# An antibody Fv against a DUF4286 family protein

The binder covers a mostly helical surface of a DUF4286 family protein. One stretch offers small side chains and an adjoining loop, while the other is rich in charged residues and histidines.

Target sequence: MIIYNETYVVEASAEAEWLQWMRQEHIPAAMATGYFNSHKILEVVDSPNEGVTYCIQYLTDDMTKYYLFRDRHVHHLHTRHHQQFENRYVLFNSIMKTLN

Starting Fv: VH: EVQLVQSGAEVKKPGSSVKVSCKASGYTFSDYTMSWVRQAPGQGLEWMGEIVTLLDTLYYAQKFQGRVTITADESTSTAYMELSSLRSEDTAVYYCARGPWLDSPVLDYWGQGTLVTVSS VL: NFMLTQPHSVSESPGKTVTISCTRSSGSIKDFDVQWYQQRPGSAPTTVIYRDKNRPSGVPDRFSGSIDSSSNSASLTISGLKTEDEADYYCQSLSNGSPDLVFGGGTKLTVL

Co-folded model of the target and the binder:
């Protein structure tokens, strides 16, 4: 199983607004692209970062689906997020494979 | 100045193949994708597929899967589209068009078009 | 498997404003970037709007793009119409679940 992970470090004052927008707008739009089977929302506890840290993990069974998502949709999703939360977050990405 | 210059018009018989070339200049070829779009007489635009030239990654429209082959030669900055098993309904103008890689899939520069006529 | 539906033709007088619609049949229009292309007779298409509302360099600001989520549509608006605006206009957006770039059927703009 392939996991596309997005790690967000969000300004504490924006947390509630950000989480609501992620649940209502961003994550549904990512799932609507048709490339992921499921998603998870994880809060990173005991983080050394200032602010609040979350991981949004999207699961797919095929690296090809991740490449299509990247090449077609990531720019749109990240631009919309940036327009909403400019200067209130930092984003890091990773692509992972489950070993169990 | 960005330019996409395509090969000349062709007349083909049903069942044959056609290969159209698209020579790019005025930009770094590997920074962009190259798409192929066709337009039958009096009809709209139809996307056929693209190549991500840096990676040689290919995406084909489902309608053309198995009949279309898109290639590129970075050393000559030239893209190619080959369509096989031609039928009369394949009569169209064929365009190459570039798009930014890892950006919105806009087709920002287009070739002049290549008319392919399929007749018996 | 979705369609982008445009009116077949629109017409309006010089100096007036016209709006060309592009309605998406499935999936939400707001989730997929919309481009607009202009094609004059005998010429290749050119981009007039990308990512819903952005103009490439050289496109006059009388061209604008918008999205209406309630009607699931995008619109191209051309104000201060000029005779040179007479052309075919195509919207384009993305499929969900496939790599396809999908074009609308096209709209012929006549400037009377």
């Amino acid at each position: 199983m392939i996991i596309y992970n997005e790690t967000y470090v969000v300004e504490a004052s924006a947390e509630a607004e950000w989480l609501q927008w992620m649940r209502q707008e961003h994550i549904p739009a990512a799932m609507a692209t048709g490339y992921f089977n499921s998603h998870k929302i994880l809060e990173v506890v005991d983080s050394p970062n200032e602010g609040v840290t979350y991981c949004i993990q999207y699961l797919t069974d095929d690296m090809t689906k991740y490449y299509l998502f990247r090449d077609r949709h990531v720019h749109h999703l990240h631009t919309r997020h940036h327009q909403q939360f400019e200067n209130r977050y930092v984003l890091f990405n990773s692509i992972m494979k489950t070993l169990n | 100045e960005v330019q996409l210059v395509q090969s000349g018009a062709e007349v083909k018989k049903p069942g044959s193949s056609v290969k159209v070339s698209c020579k790019a200049s005025g930009y770094t070829f590997s920074d962009y994708t190259m798409s192929w779009v066709r337009q039958a007489p009096g009809q709209g635009l139809e996307w056929m597929g693209e190549i991500v030239t840096l990676l040689d990654t290919l995406y084909y429209a489902q309608k053309f899967q198995g009949r279309v082959t898109i290639t590129a030669d970075e050393s000559t900055s030239t893209a190619y589209m080959e369509l096989s098993s031609l039928r009369s309904e394949d009569t169209a103008v064929y365009y190459c068009a570039r798009g930014p890689w890892l950006d919105s899939p806009v087709l920002d520069y287009w070739g002049q078009g290549t008319l392919v006529t399929v007749s018996s | 498997n979705f369609m982008l539906t445009q009116p077949h033709s629109v017409s309006e007088s010089p100096g007036k404003t016209v709006t060309i619609s592009c309605t998406r049949s499935s999936g939400s229009i707001k989730d997929f970037d919309v481009q607009w292309y202009q094609q004059r007779p005998g010429s290749a298409p050119t981009t007039v709007i990308y990512r819903d509302k952005n103009r490439p360099s050289g496109v006059p600001d009388r061209f604008s793009g918008s999205i209406d989520s309630s009607s699931n549509s995008a619109s191209l608006t051309i104000s201060g119409l000029k005779t040179e605006d007479e052309a075919d206009y195509y919207c384009q957006s993305l499929s969900n679940g496939s790599p396809d770039l999908v074009f609308g059927g096209g709209t012929k703009l006549t400037v009377l």

All structures and binding effects described here come from computation rather than experiment. Binder residues are marked VH or VL, unmarked residues belong to the target, and numbering is sequential along each chain. Each round modifies the incumbent, the best design so far, and is judged against it.

## The light-chain loops and CDR-H2

Problem 1: What does VL D33Q do in CDR-L1?

Solution: It is predicted to be very harmful. The aspartate lies against His76 and hydrogen-bonds to it, whereas the glutamine variant cannot be placed reliably on the target. The longer, neutral side chain may disrupt that pairing.

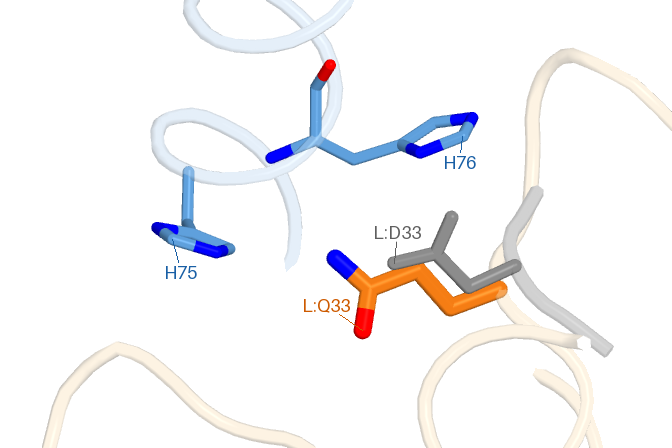
VL D33Q near His75 and His76, with the old side chain gray, the new one orange and target residues blue. Each close-up shows one of several predicted models, with close polar atoms joined by dashes; the text counts only contacts that most of the models share.

Problem 2: How does VL N96V fare in CDR-L3?

Solution: It is expected to help, and joins the incumbent. Asparagine rests against Thr33, while valine only brushes Ala32, Thr33 and Gly34. VL Phe32 gains contact with Thr33, so the benefit may be indirect.

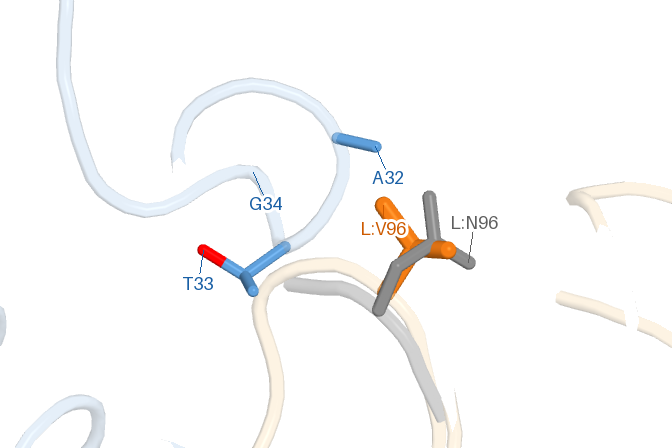
VL N96V beside Ala32, Thr33 and Gly34.

Problem 3: What comes of combining VH L55T, Y59L and S104E with VL F32Y?

Solution: The set is computed to be strongly unfavorable, with no dependable binding mode. It alters two engaged rings: VH Tyr59, which meets Leu68 and hydrogen-bonds to Asp71, and VL Phe32, which meets Thr33 and His73. The other positions make little or no contact, making the rings likelier causes.

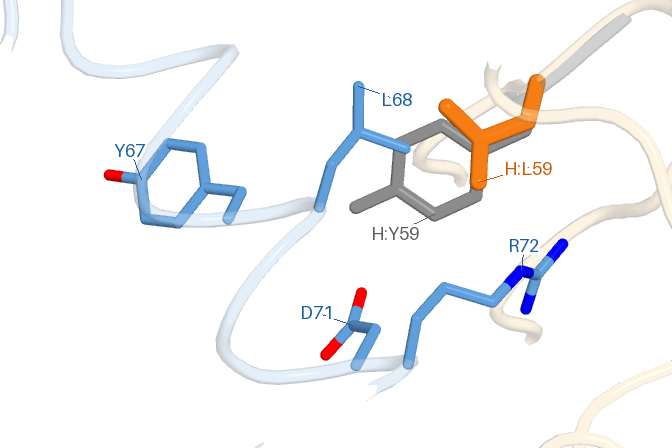
VH Y59L, overlaid on the earlier pose, with Tyr67, Leu68, Asp71 and Arg72.

Problem 4: What is the effect of VH L55Y in CDR-H2?

Solution: It is predicted to be harmless but no better, so the incumbent stays. Leucine and tyrosine both just graze Arg70, suggesting a peripheral position with room to spare.

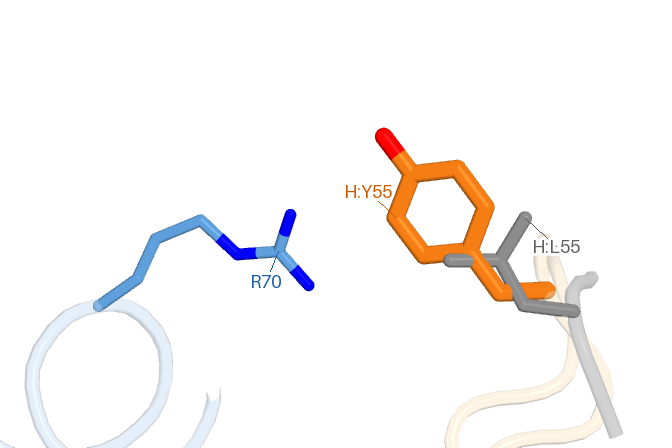
VH L55Y near Arg70.

## Around Arg72 and His76

Problem 5: How does VL L101N fare in CDR-L3?

Solution: This substitution is expected to hurt. Leucine lies against Arg72, while asparagine makes no lasting contact. Arginine's hydrocarbon stem probably suits a nonpolar neighbor, and a new hydrogen bond from VL Arg51 to His75 does not compensate.

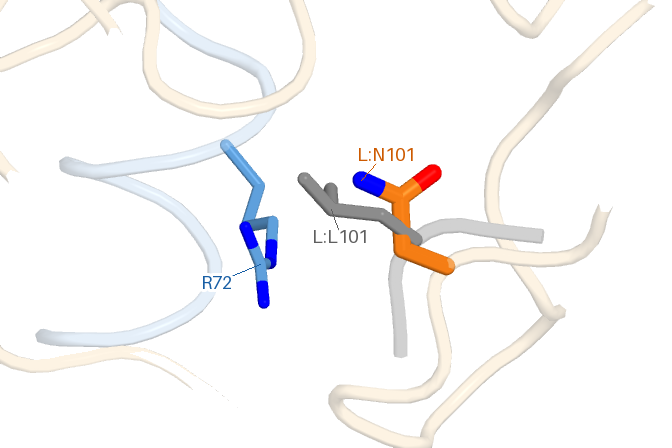
VL L101N beside Arg72.

Problem 6: What happens with VL D33Y?

Solution: It is predicted to be severely damaging. The aspartate that bonds to His76 is gone, and the variant's placement is uncertain. With glutamine faring similarly, the site seems to prefer a short or acidic side chain.

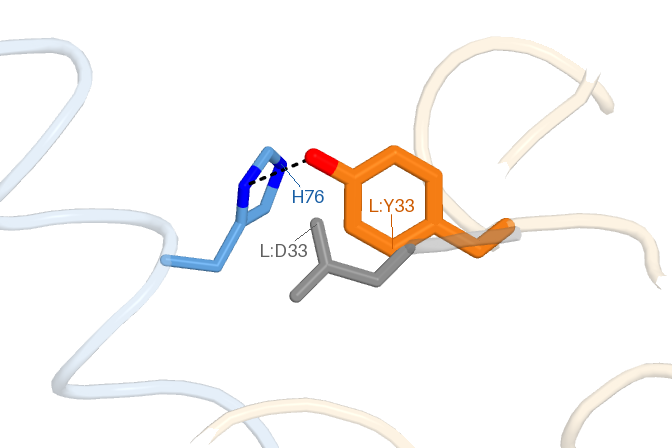
VL D33Y beside His76.

Problem 7: What about VH L102T and S104A with VL K30H and L101D?

Solution: Together they are expected to hurt greatly. Both leucines give up close contacts, VH Leu102 with Arg70 and VL Leu101 with Arg72. VL position 30 trades a salt bridge with Glu25 for hydrogen bonds to His76 and Arg80, and VH Ala104 skims Asp71 and Arg72. Lost nonpolar contact may matter, but no single cause is isolated.

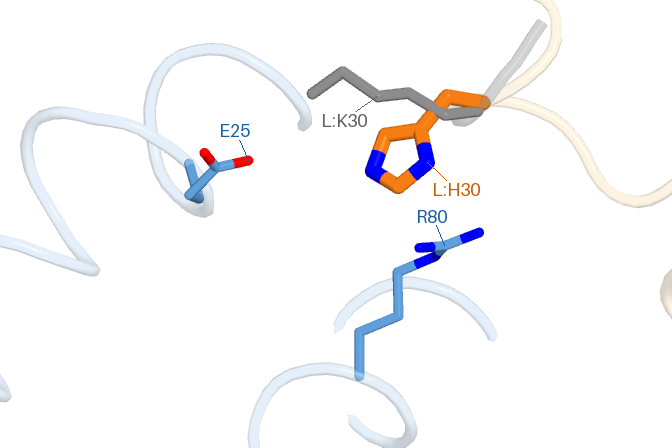
VL K30H with Glu25 and Arg80.

Problem 8: What about VH V52N, W101L and L102F with VL D31Y?

Solution: The combination is computed to be favorable, and all four are carried forward. In CDR-L1, VL Tyr31 covers Pro28, Ala29 and Ala32, a nonpolar patch suited to a ring, where aspartate lies only against Ala29. In CDR-H3, VH position 102 shifts from Arg70 to Asp71, and VH Leu101 grazes Asp71 as tryptophan does. VH Asn52 loses valine's faint contact there.

Elsewhere, VH Asp103 and VH Ser104 gain hydrogen bonds to the target backbone, while VL Asp33 releases His76. The credit cannot be assigned to any one substitution.

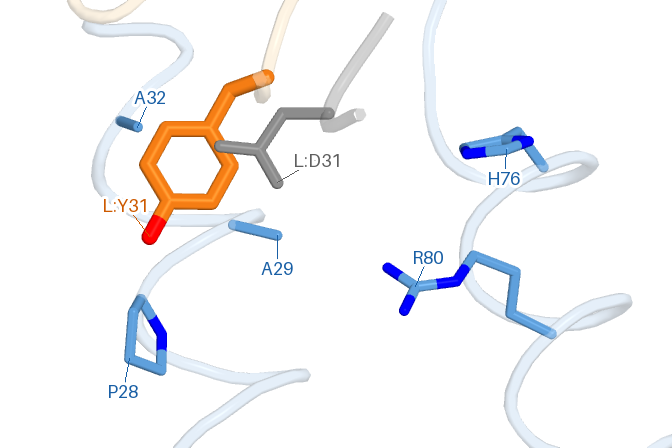
VL D31Y with Pro28, Ala29, Ala32, His76 and Arg80.

## Around Asp71 and Thr33

Problem 9: What does VH Y59E do in CDR-H2?

Solution: It is predicted to be harmful. Glutamate still reaches Leu68 but loses tyrosine's hydrogen bond to Asp71, whose like charge may repel it. The bond from VH Asp103 to His75 also disappears.

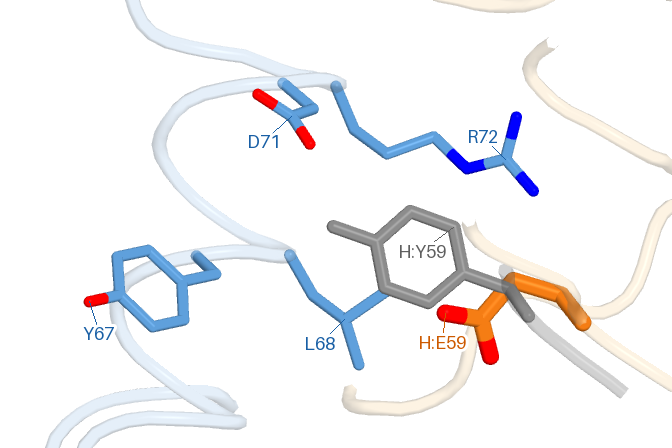
VH Y59E with Tyr67, Leu68, Asp71 and Arg72.

Problem 10: How does CDR-L3 respond to VL G97F?

Solution: The change is computed to be highly unfavorable. The backbone bond with Thr33 survives and the ring adds contact with Gly34 and Lys65, but VH Phe102 loses Asp71 and VH Asp103 loses its bond to His76. Bulk here may shift the Fv at CDR-H3's expense.

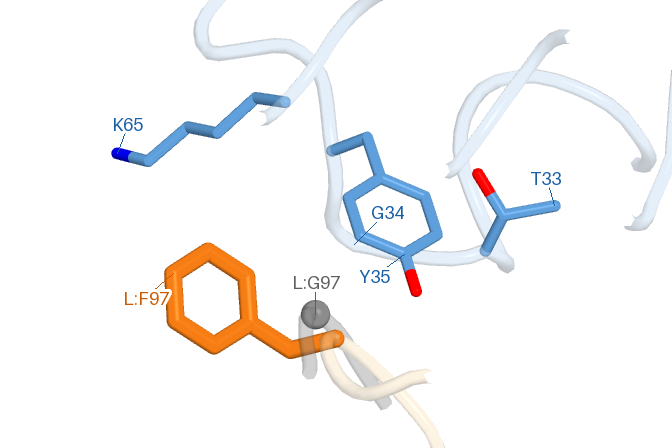
VL G97F with Thr33, Gly34, Tyr35 and Lys65.

Problem 11: What follows from VH Y59N?

Solution: Asparagine is expected to hurt. It only skims Leu68 and Arg72, losing the bond to Asp71. As both an acidic and a neutral replacement fall short, tyrosine's reach and ring probably matter beyond any charge effect.

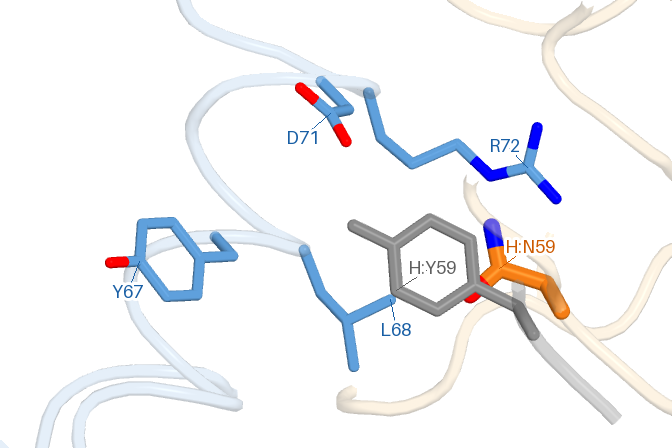
VH Y59N with Tyr67, Leu68, Asp71 and Arg72.

Problem 12: How do VH L101I and F102L fare with VL Y31N and V96N?

Solution: They are predicted to be damaging. VL Asn31 keeps only a light touch on the patch that tyrosine covers, VH Ile101 loses a faint contact with Asp71, and VH Asp103 loses its bonds to His75 and His76. The restored VH Leu102 meets Arg70 and Asp71, and VL Asn96 meets Thr33, apparently without offsetting those losses.

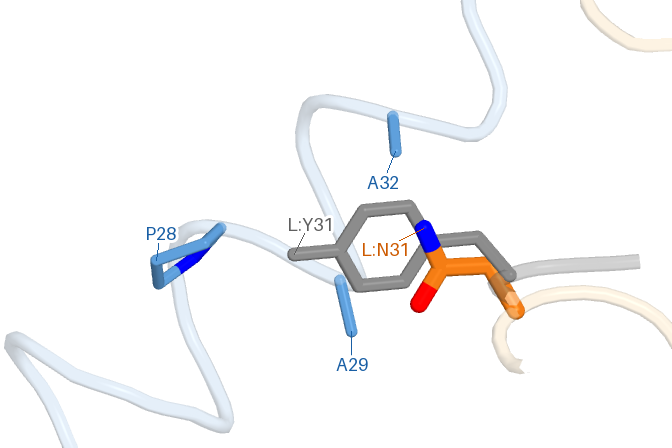
VL Y31N with Pro28, Ala29 and Ala32.

Problem 13: What does VL F32Y do alone in CDR-L1?

Solution: It is expected to hurt badly. Phenylalanine nestles against Thr33 and His73, whereas tyrosine instead hydrogen-bonds to the Ala32 backbone. VH Phe102 also loses Asp71, though VH Asp103 gains contact with His76. Accommodating the hydroxyl may unseat the ring.

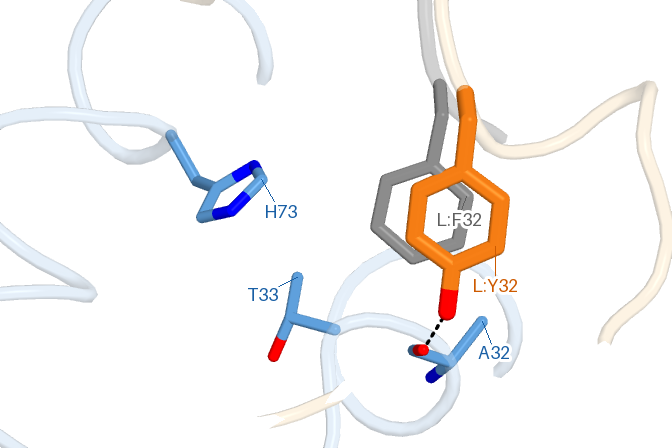
VL F32Y with Ala32, Thr33 and His73.

## CDR-H3 and its light-chain neighbors

Problem 14: What results from VH T33V, T53S and P105G with VL S95A?

Solution: The set is predicted to be tolerated, with no real gain, and is not kept. VH positions 33 and 53 stay off the target, and VL position 95 still brushes Thr33. VH Gly105 loosens proline's contact with Arg72. VH Phe102 moves from Asp71 to Arg70 and VH Asp103 loses its histidine bonds, while VH Ser104 gains bonds to the Asp71 backbone, perhaps balancing the losses.

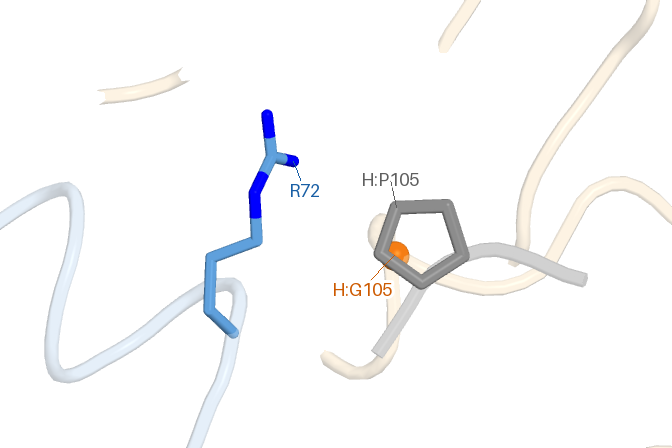
VH P105G beside Arg72.

Problem 15: What about VH D103Q and P105Y with VL Y31V and F32Q?

Solution: This group is computed to be unfavorable. VH Gln103 lacks aspartate's hydrogen bonds to Asp71, His75 and His76, and VH Ser104 loses its bond to Arg72, though VH Tyr105 maintains contact there. VL Val31 retains only Ala32, and VL Gln32 exchanges Thr33 and His73 for a bond to the Ala32 backbone. Any of these losses could contribute.

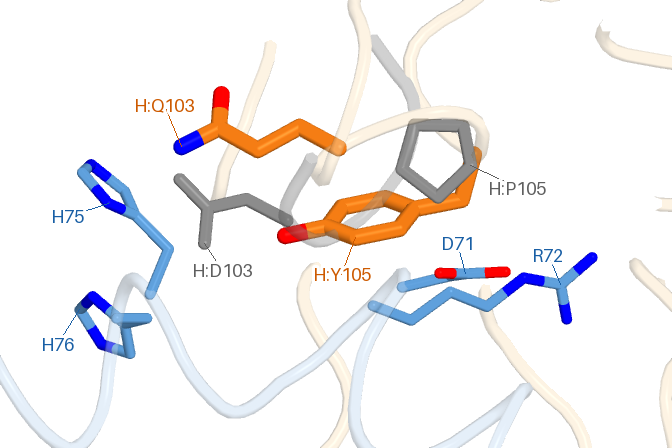
VH D103Q and P105Y with Asp71, Arg72, His75 and His76.

Problem 16: How do VH Y59L and D103F fare with VL F32V and S98G?

Solution: They are predicted to be very harmful, and no reliable complex emerges. All four original residues engage the target: VH Tyr59 at Leu68 and Asp71, VH Asp103 through its hydrogen bonds, VL Phe32 at Thr33 and His73, and VL Ser98 through its backbone at Tyr35. Their effects cannot be separated.

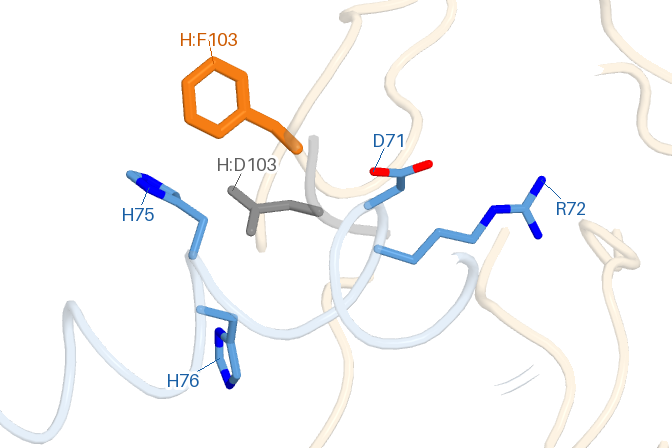
VH D103F with Asp71, Arg72, His75 and His76.

Problem 17: What is the effect of VL L94Y in CDR-L3?

Solution: Tyrosine is computed to be strongly unfavorable. It lies against His73 instead of leucine's partner Arg72, while VH Phe102 loses Asp71 and VH Asp103 loses its histidine bonds. As in round 10, a larger CDR-L3 side chain seems to disturb CDR-H3.

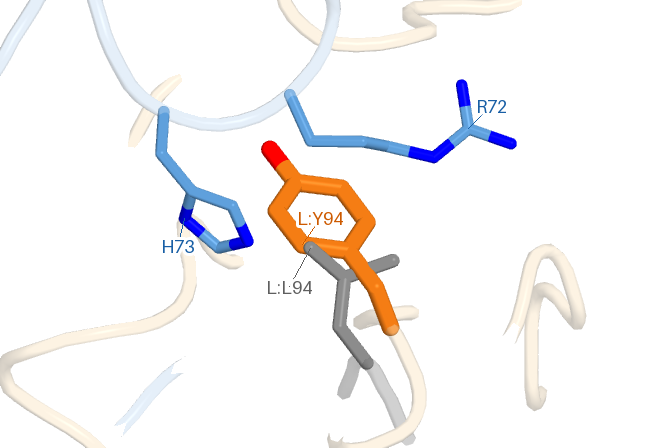
VL L94Y with Arg72 and His73.

Problem 18: What does VL S95A do alone in CDR-L3?

Solution: It is predicted to be advantageous, and enters the incumbent. Serine brushes Thr33, while alanine has no persistent contact. VH Tyr59 gains a hydrogen bond to the Tyr67 backbone, and VH Phe102 loses Asp71. The local contacts do not explain the gain.

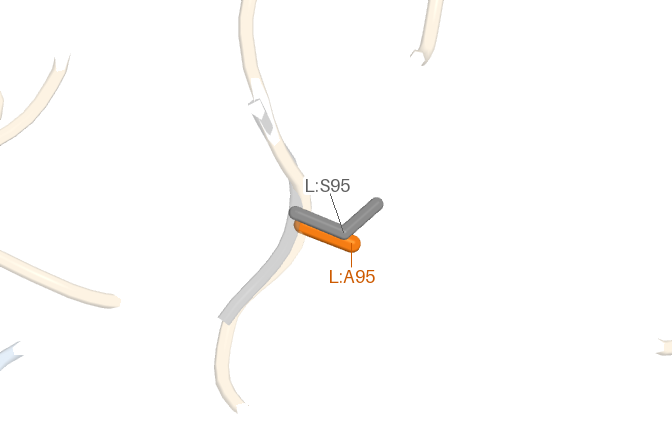
VL S95A, with no target residue close enough to draw.

## The whole interface

The best design comes from round 18 and carries VH V52N, W101L and L102F with VL D31Y, S95A and N96V. It is predicted to be far better than the start, with a confidently modelled interface.

Final Fv: VH: EVQLVQSGAEVKKPGSSVKVSCKASGYTFSDYTMSWVRQAPGQGLEWMGEINTLLDTLYYAQKFQGRVTITADESTSTAYMELSSLRSEDTAVYYCARGPLFDSPVLDYWGQGTLVTVSS VL: NFMLTQPHSVSESPGKTVTISCTRSSGSIKYFDVQWYQQRPGSAPTTVIYRDKNRPSGVPDRFSGSIDSSSNSASLTISGLKTEDEADYYCQSLAVGSPDLVFGGGTKLTVL

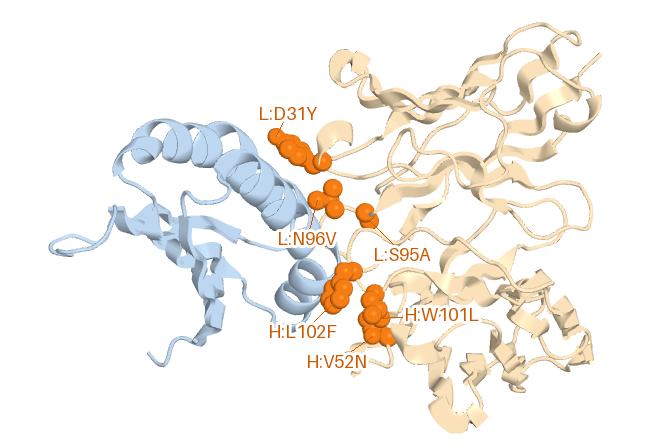
The final complex, with the target pale blue, the binder pale orange and side chains that differ from the start as orange spheres.

The predictions favor tyrosine at VH 59, lying against Tyr67 and Leu68 and bonding to Asp71, and phenylalanine at VL 32, against Thr33 and His73. Around Arg72, which forms a salt bridge with VH Glu50, they favor leucines at VL 94 and 101. Tyrosine at VL 31 over the nonpolar patch and aspartate at VH 103 beside the histidines also appear preferred, though that evidence comes from combined substitutions.

In CDR-L3, the predictions favor compact residues: alanine at VL 95, valine at VL 96 and glycine at VL 97. They argue against rings at VL 94 or 97, a hydroxyl on VL Phe32, and larger neutral replacements for VL Asp33. A new local contact is expected to be a poor trade when it unsettles the rest of the interface.